# Substitutions in a minibinder against a Leptospira DUF2283 protein

The target was a DUF2283 domain-containing protein from Leptospira, and the sequence used may represent a single domain of it.

Target sequence: MKITHYPETDSIYIDLANRPSAETREVNTDLNIDLDAEGKLVGIDIHGNASQYVDLSSFHIETLET

Starting binder, 79 residues: SFRKWYNYLKYMLKILKKQVAARPSVSPEVQSLLAEAEQLLQAAEQEAAANPGDDEAAKRILREAKKDLKAVDFMLEQQ

This is the structural model for those sequences.
Amino acid sequence: MKITHYPETDSIYIDLANRPSAETREVNTDLNIDLDAEGKLVGIDIHGNASQYVDLSSFHIETLET
Amino acid sequence: SFRKWYNYLKYMLKILKKQVAARPSVSPEVQSLLAEAEQLLQAAEQEAAANPGDDEAAKRILREAKKDLKAVDFMLEQQ
Repeated sequence: MKITHYPETDSIYIDLANRPSAETREVNTDLNIDLDAEGKLVGIDIHGNASQYVDLSSFHIETLET
Repeated sequence: SFRKWYNYLKYMLKILKKQVAARPSVSPEVQSLLAEAEQLLQAAEQEAAANPGDDEAAKRILREAKKDLKAVDFMLEQQ
């Protein structure tokens, strides 16, 4: 998983799969999703105001034990 | 909005052009996709200007440009 921050436009892209995107769908005015040719999620972008949704100065990944 | 999305993709194009320029060579497909994405961004801006207040056609063009830009990003990651 790769997260790219575009500070000039206050945008982020989350690359979930490192596979080519075939289609983009608009979820809302700030949020698009990218799908591969089979309709599987490969990416998410938050464009134009990502700092309202995400605090990039503090970042945690927590895997809960099974 | 069209303007926020256009500016985001315009910046992405700028970054990818810089990455390509920093490499000794890239495939002809990468070069073709970047050129197409730039043309699509110009076409999307023209479409939005021609239809103020209805930006859906222009946004469809932006989706195609984004697809090309993400394809370039993916191919550069493979090198």

The site covered several target strands and their adjoining loops. Binder helix 1 lay against target Tyr6, Ser11 and His47, while helix 3 ran past Tyr13, Thr24 and the acidic Asp15, Glu26, Asp34 and Asp45. All structures and binding changes were predicted by computer, not measured in the lab. Each step was compared with the baseline, the best design up to that point.

## The aromatic face of helix 1 and the length of helix 3

Following Y8F in step 1, predicted binding was essentially unaltered. Binder Tyr8, in helix 1, had rested against target Tyr6, Ser11, Asp45 and His47. Phenylalanine keeps the ring and drops the hydroxyl, so the hydroxyl appeared dispensable, although the variant could not be placed reliably on the target. The starting design remained the baseline.

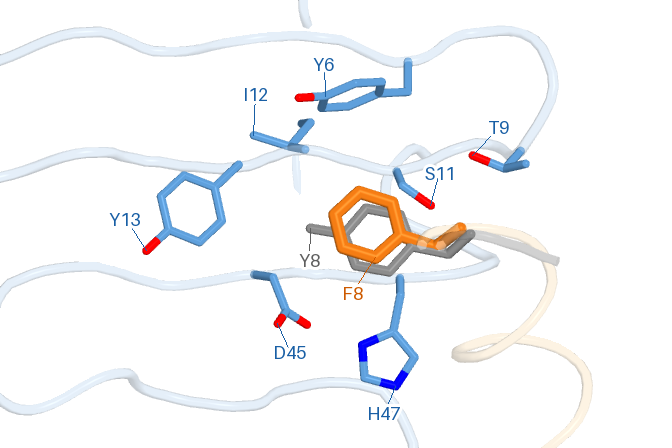
Y8F beside target Tyr6, Ser11, Asp45 and His47, with the old side chain gray, the new one orange and target residues blue. These views use one predicted model apiece and draw its polar contacts as dashes; the discussion ignores those that don't recur across predictions.

Step 2 introduced A57E, and the complex was predicted to be about as stable as before. Neither side chain at this helix 3 position made lasting contact with the target, which probably explains the indifference. Elsewhere, binder Glu77 lost its packing against target Lys2. The substitution was not kept.

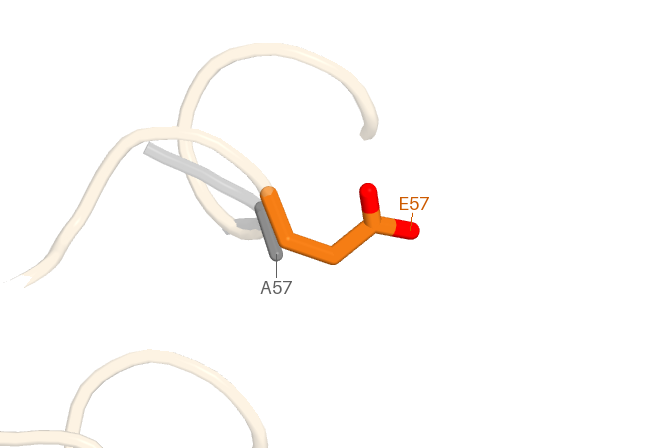
A57E, with no target residue near enough to be drawn.

In step 3, the binder bearing Y8F, R63M and F74Y performed like the baseline in the model. Besides the ring at position 8, this altered helix 3, where Arg63 had touched target Thr24 and Phe74 had met target Asn18 and Pro20. The new binding geometry was uncertain, so neutral effects could not be told from offsetting ones. The baseline stood.

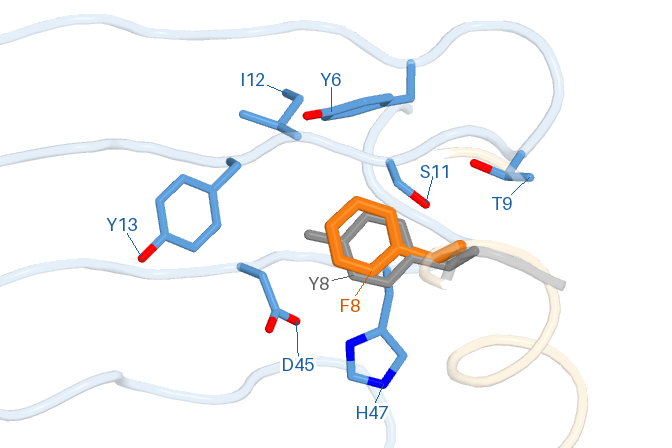
Y8F among target Tyr6, Ser11, Tyr13, Asp45 and His47.

According to the model, W5N, Y8N and Y11S in step 4 likely diminished binding. Binder Trp5 had covered target Asn32 and His47, and Tyr11 had lain along target Tyr6, Glu8 and Thr9, with Tyr8 between them. No dependable complex emerged. Small polar side chains probably buried less surface than these rings, but no single substitution could be blamed, and the set was dropped.

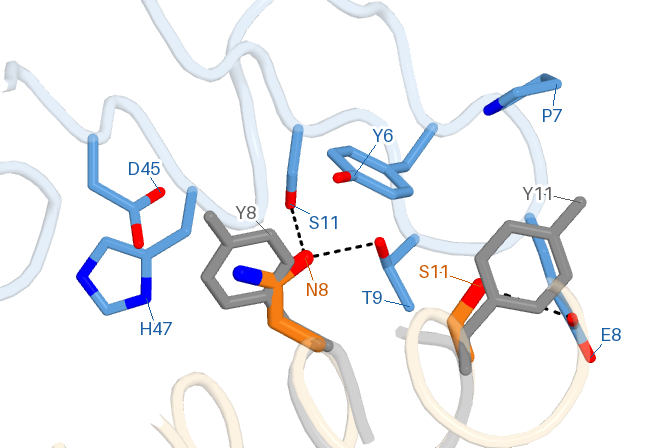
Y8N and Y11S near target Tyr6, Glu8, Thr9 and His47.

With K4H and Y8T in step 5, the target was expected to be held more weakly. Binder Lys4 had formed a salt bridge with target Asp30 and touched Gly48. Histidine is mostly uncharged, and threonine is much smaller than tyrosine and less suited to a helix. Either could have mattered, but the variant's placement was unresolved. Neither was retained.

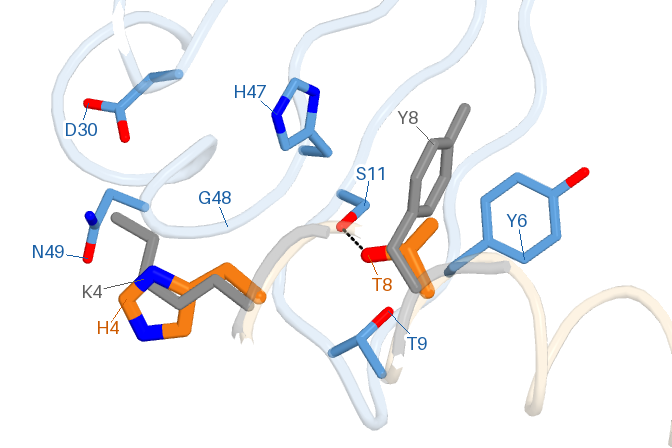
K4H and Y8T with target Tyr6, Asp30, His47 and Gly48.

Step 6 combined R63Q, K66R and D73E, and its predicted standing was below the baseline. Binder Arg63 had contacted target Thr24, Lys66 had bridged to Asp34 and Asp45, and Asp73 had sat near the similarly charged Asp15. A bulkier arginine may have fitted the aspartate pair less well, though without a trustworthy structure or separate variants this remained a guess. The set was discarded.

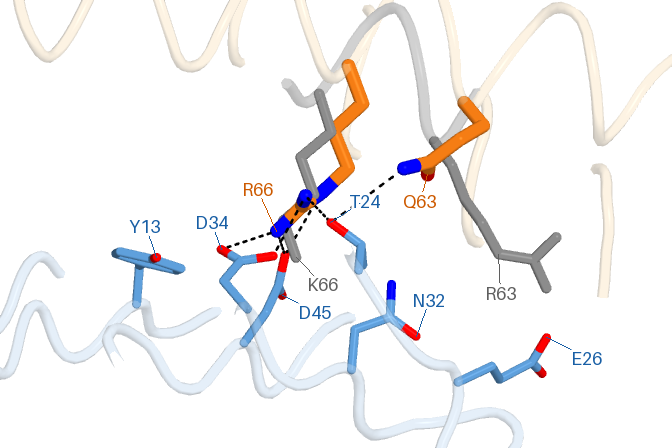
K66R and R63Q facing target Thr24, Glu26, Asp34 and Asp45.

Following K4Y, Y11V and E77Q in step 7, computed binding was reduced. The set removed the charges that had paired binder Lys4 with target Asp30 and binder Glu77 with target Lys2, along with the ring at position 11. The model could not settle on an arrangement, and the losses could not be weighed separately. The baseline was unchanged.

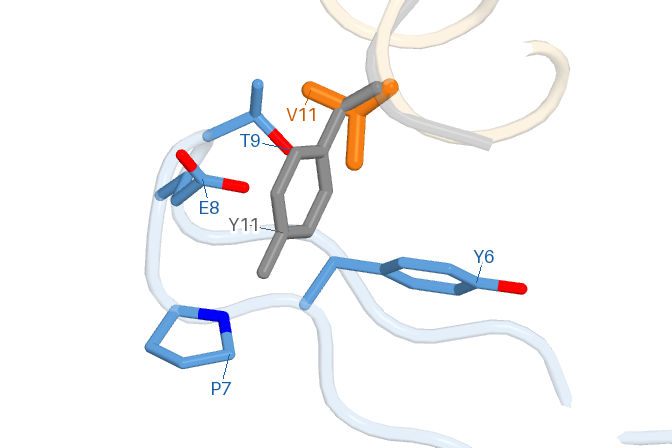
Y11V beside target Tyr6, Pro7, Glu8 and Thr9.

Once the binder acquired W5F and Y8F in step 8, the complex was predicted to be more stable. Phe5 stayed against target His47 but no longer reached Asn32, and Phe8 kept the tyrosine's partners. Binder Ser1 gained hydrogen bonding through its backbone to target Thr29. Against that, binder Lys4 lost its bridge to Asp30, Glu77 lost its packing against Lys2, and Glu56 came near the like charge of target Glu26.

Since Y8F alone had been neutral, the gain probably came from W5F or from the pairing, perhaps because a smaller ring let helix 1 seat differently. Both substitutions entered the baseline.

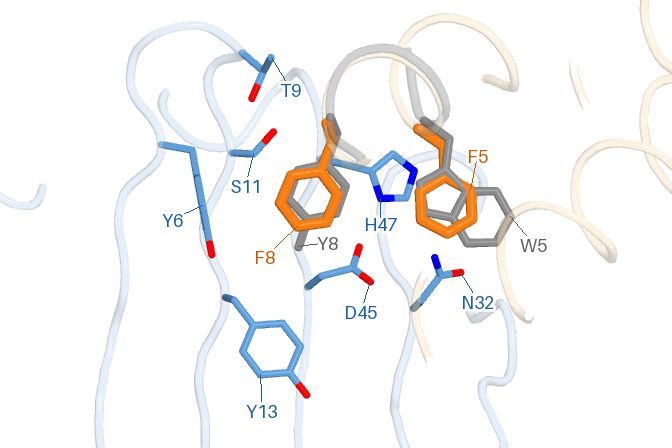
W5F and Y8F against target Tyr6, Ser11, Asn32, Asp45 and His47.

## Helix 3, the acidic strands and the Asn18 loop

In step 9, the binder bearing K70R outperformed the baseline in the prediction. Lys70 had leaned on target Tyr13, and arginine kept that contact while adding a salt bridge to target Asp15. Its longer side chain and broad charged group plausibly let it serve both partners. Binder Asp73 also gained a salt bridge with target Lys2. K70R was carried forward.

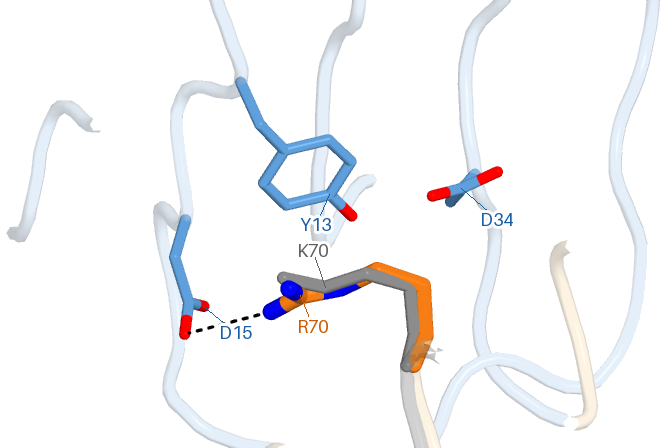
K70R with target Tyr13, Asp15 and Asp34.

From what the model said, R70A in step 10 likely diminished binding severely. Alanine has neither the length to lie along target Tyr13 nor the charge to pair with Asp15, and the variant had no well-defined binding mode. As a lone substitution, it marked position 70 as a probable anchor. Arg70 stayed.

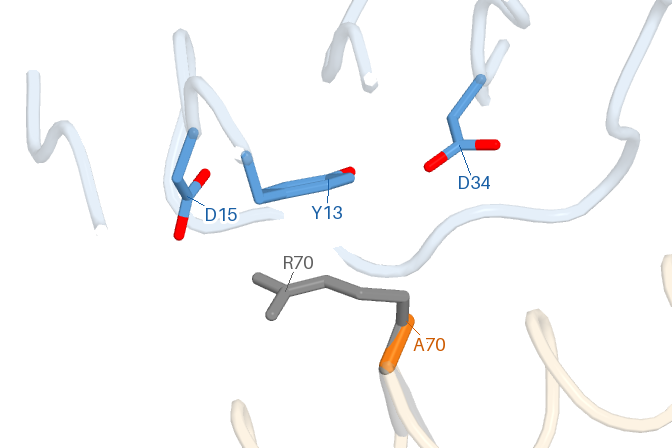
R70A laid onto the earlier design's pose, near target Tyr13, Asp15 and Asp34.

With R63K, F74Y and Q78N in step 11, the target was predicted to be held more tightly. Binder Lys63 still touched target Thr24 but lacked the bridge to Glu26 that Arg63 made in the baseline. Tyr74 covered target Asn18, Arg19 and Pro20, as Phe74 had. Where Gln78 had only grazed Asn18, the shorter Asn78 formed a hydrogen bond to it. That bond was a plausible contributor, though its effect was not isolated. All three joined the baseline.

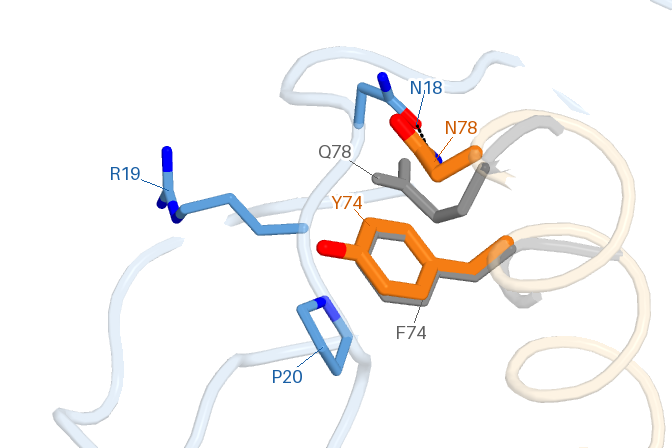
F74Y and Q78N beside target Asn18, Arg19 and Pro20.

Step 12 tested K63S, which ranked below the baseline in predicted binding. Serine touched target Thr24 just as lysine had, so the contacts did not explain the decline. Lys63 was retained.

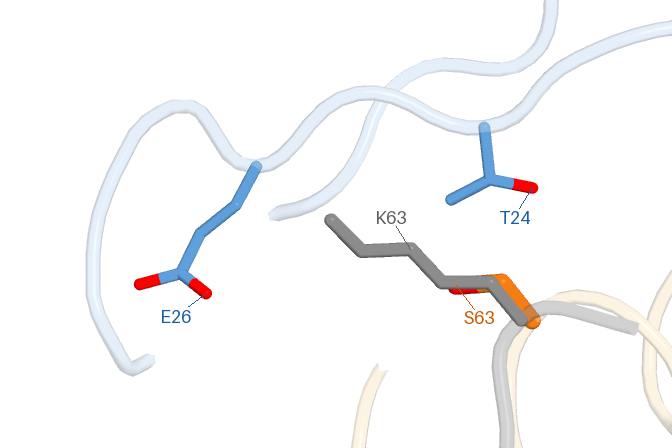
K63S near target Thr24 and Glu26.

Following K67F and D73E in step 13, modelled binding was greatly reduced. Binder Lys67 had touched target Ala22, and Phe67 extended that contact to Ser21. Asp73 had been close to target Asp15 and bridged to Lys2, whereas Glu73 left both and merely brushed Tyr6. Binder Arg70 gained a hydrogen bond to target Tyr13. Losing the bridge, or a positive charge facing an acidic target, may have outweighed the added contacts. The pair was rejected.

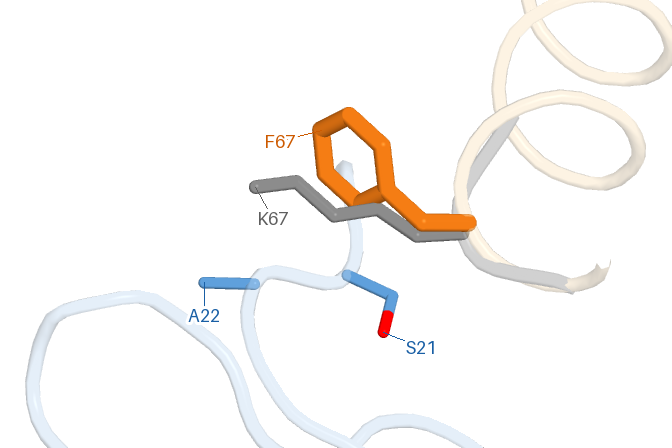
K67F beside target Ser21 and Ala22.

## Helix 1 at Tyr6 and the adjoining loop

With F8E and M12F in step 14, the complex was expected to be far less stable. Binder Phe8 had occupied the patch formed by target Tyr6, Ser11, Asp45 and His47, and Met12 had rested on Tyr6. No credible placement was found for the variant. Glutamate would trade ring packing for a negative charge beside Asp45, and a rigid Phe12 might crowd Tyr6. Neither was kept.

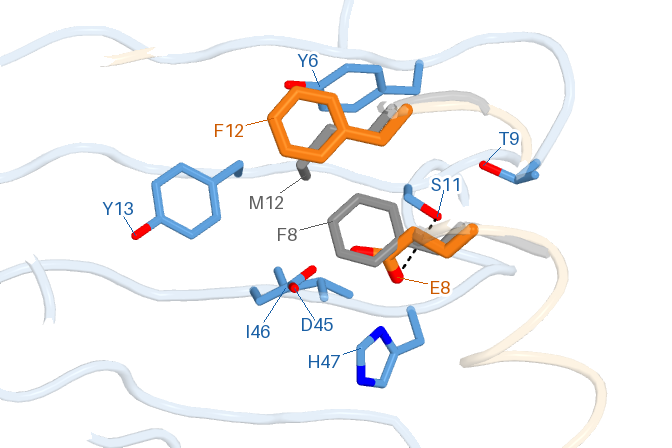
F8E and M12F with target Tyr6, Ser11, Asp45 and His47.

In step 15, the binder bearing Y11E was predicted to outperform the baseline. Glu11 preserved the tyrosine's packing against target Tyr6, Glu8 and Thr9, and added hydrogen bonds to the backbone of Glu8 and Thr9 and to the Thr9 side chain. A carboxylate suits a loop offering backbone amides and a hydroxyl, which apparently outweighed the nearby negative charge of Glu8.

Elsewhere, binder Lys14 paired with target Glu8, Ile15 met Tyr6, and Lys4 regained its bridge to Asp30, while Ser1 lost part of its hydrogen bonding to Thr29. Y11E was carried forward.

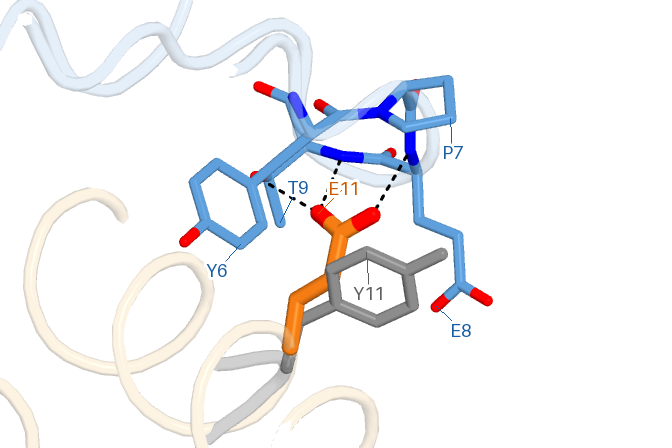
Y11E at target Tyr6, Pro7, Glu8 and Thr9.

## The start of helix 1 near His47

By the model's account, K4S, I15V and D55T in step 16 likely had little effect on binding. Binder Ser4 gave up the bridge to target Asp30 and only skimmed Thr29, His47 and Gly48. Val15 still met target Tyr6, position 55 made no stable contact in either form, and binder Phe8 gained packing against target Tyr13. The Lys4 bridge thus seemed dispensable in this combination. The baseline stood.

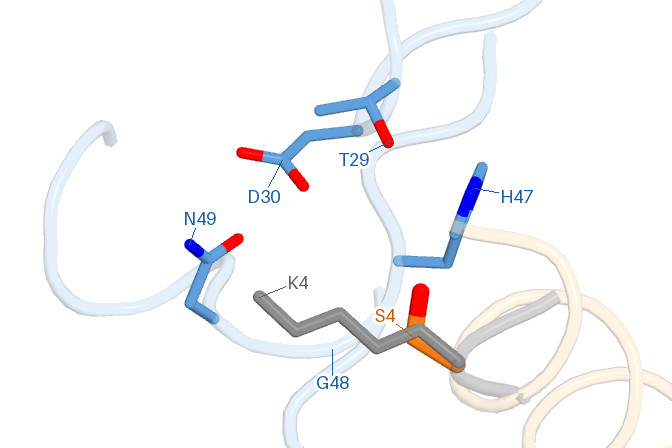
K4S near target Thr29, Asp30, His47 and Gly48.

With F5K and K63L in step 17, the target was predicted to be held more weakly. Binder Lys5 stayed against target His47, formed a salt bridge with Glu26, and hydrogen-bonded to Asn32, His47 and the Asn28 backbone. Leu63 kept the contact with target Thr24. Binder Lys4 and Lys66 gained packing against His47 and Thr24 respectively, Glu77 moved clear of target Asp15, and Ser1 lost its backbone bond to Thr29.

These mostly favorable contacts did not account for the result. The cost of stripping water from Lys5, or the loss of Lys63, may have contributed. The pair was not adopted.

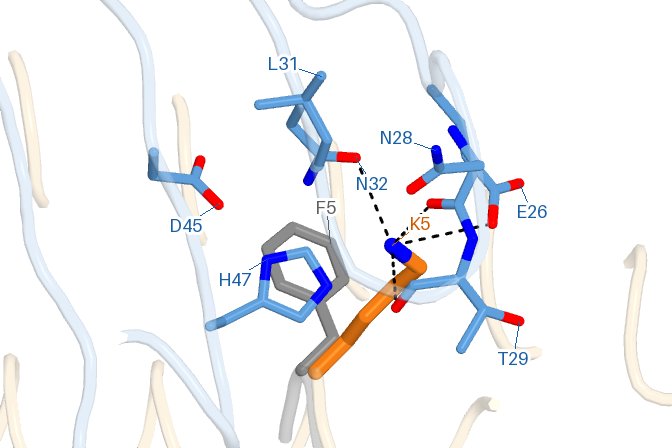
F5K among target Glu26, Asn28, Asn32 and His47.

## The whole interface

The best design came from step 15 and carried W5F, Y8F, Y11E, R63K, K70R, F74Y and Q78N. Its predicted binding was far better than that of the starting design, and its interface was modelled with confidence.

Final sequence: SFRKFYNFLKEMLKILKKQVAARPSVSPEVQSLLAEAEQLLQAAEQEAAANPGDDEAAKRILKEAKKDLRAVDYMLENQ

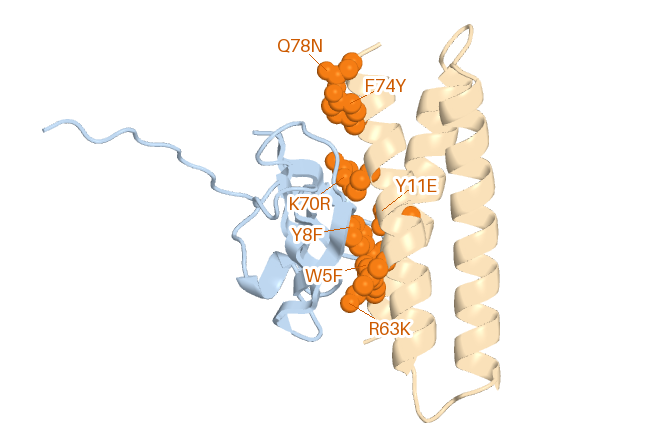
The final complex, with the target pale blue, the binder pale orange and side chains that differ from the start shown as orange spheres.

On helix 1, the predictions favored phenylalanine at position 5 against target His47 and at position 8 in the patch between Tyr6 and His47. Position 11 did best with a glutamate that hydrogen-bonded to the target loop at Glu8 and Thr9. Binder Lys14 offered a countercharge to that loop, and the nonpolar Met12 and Ile15 lay against Tyr6.

On helix 3, they favored long, positive side chains facing the target's acidic strands. The clearest case was Arg70, spanning target Tyr13 and Asp15, and lysine was preferred to serine at position 63, beside Thr24. Binder Lys59 and Lys66 also made salt bridges, though neither was tested alone. Toward the end of the helix, the preferred design set Asp73 and Glu77 against target Lys2, and Tyr74 and Asn78 against the Asn18 loop.

The predictions argued against cutting position 70 to alanine or position 63 to serine. They also disfavored combinations that put polar or charged side chains at positions 5 or 8, as well as K67F with D73E. Extra contacts alone did not guarantee better predicted binding.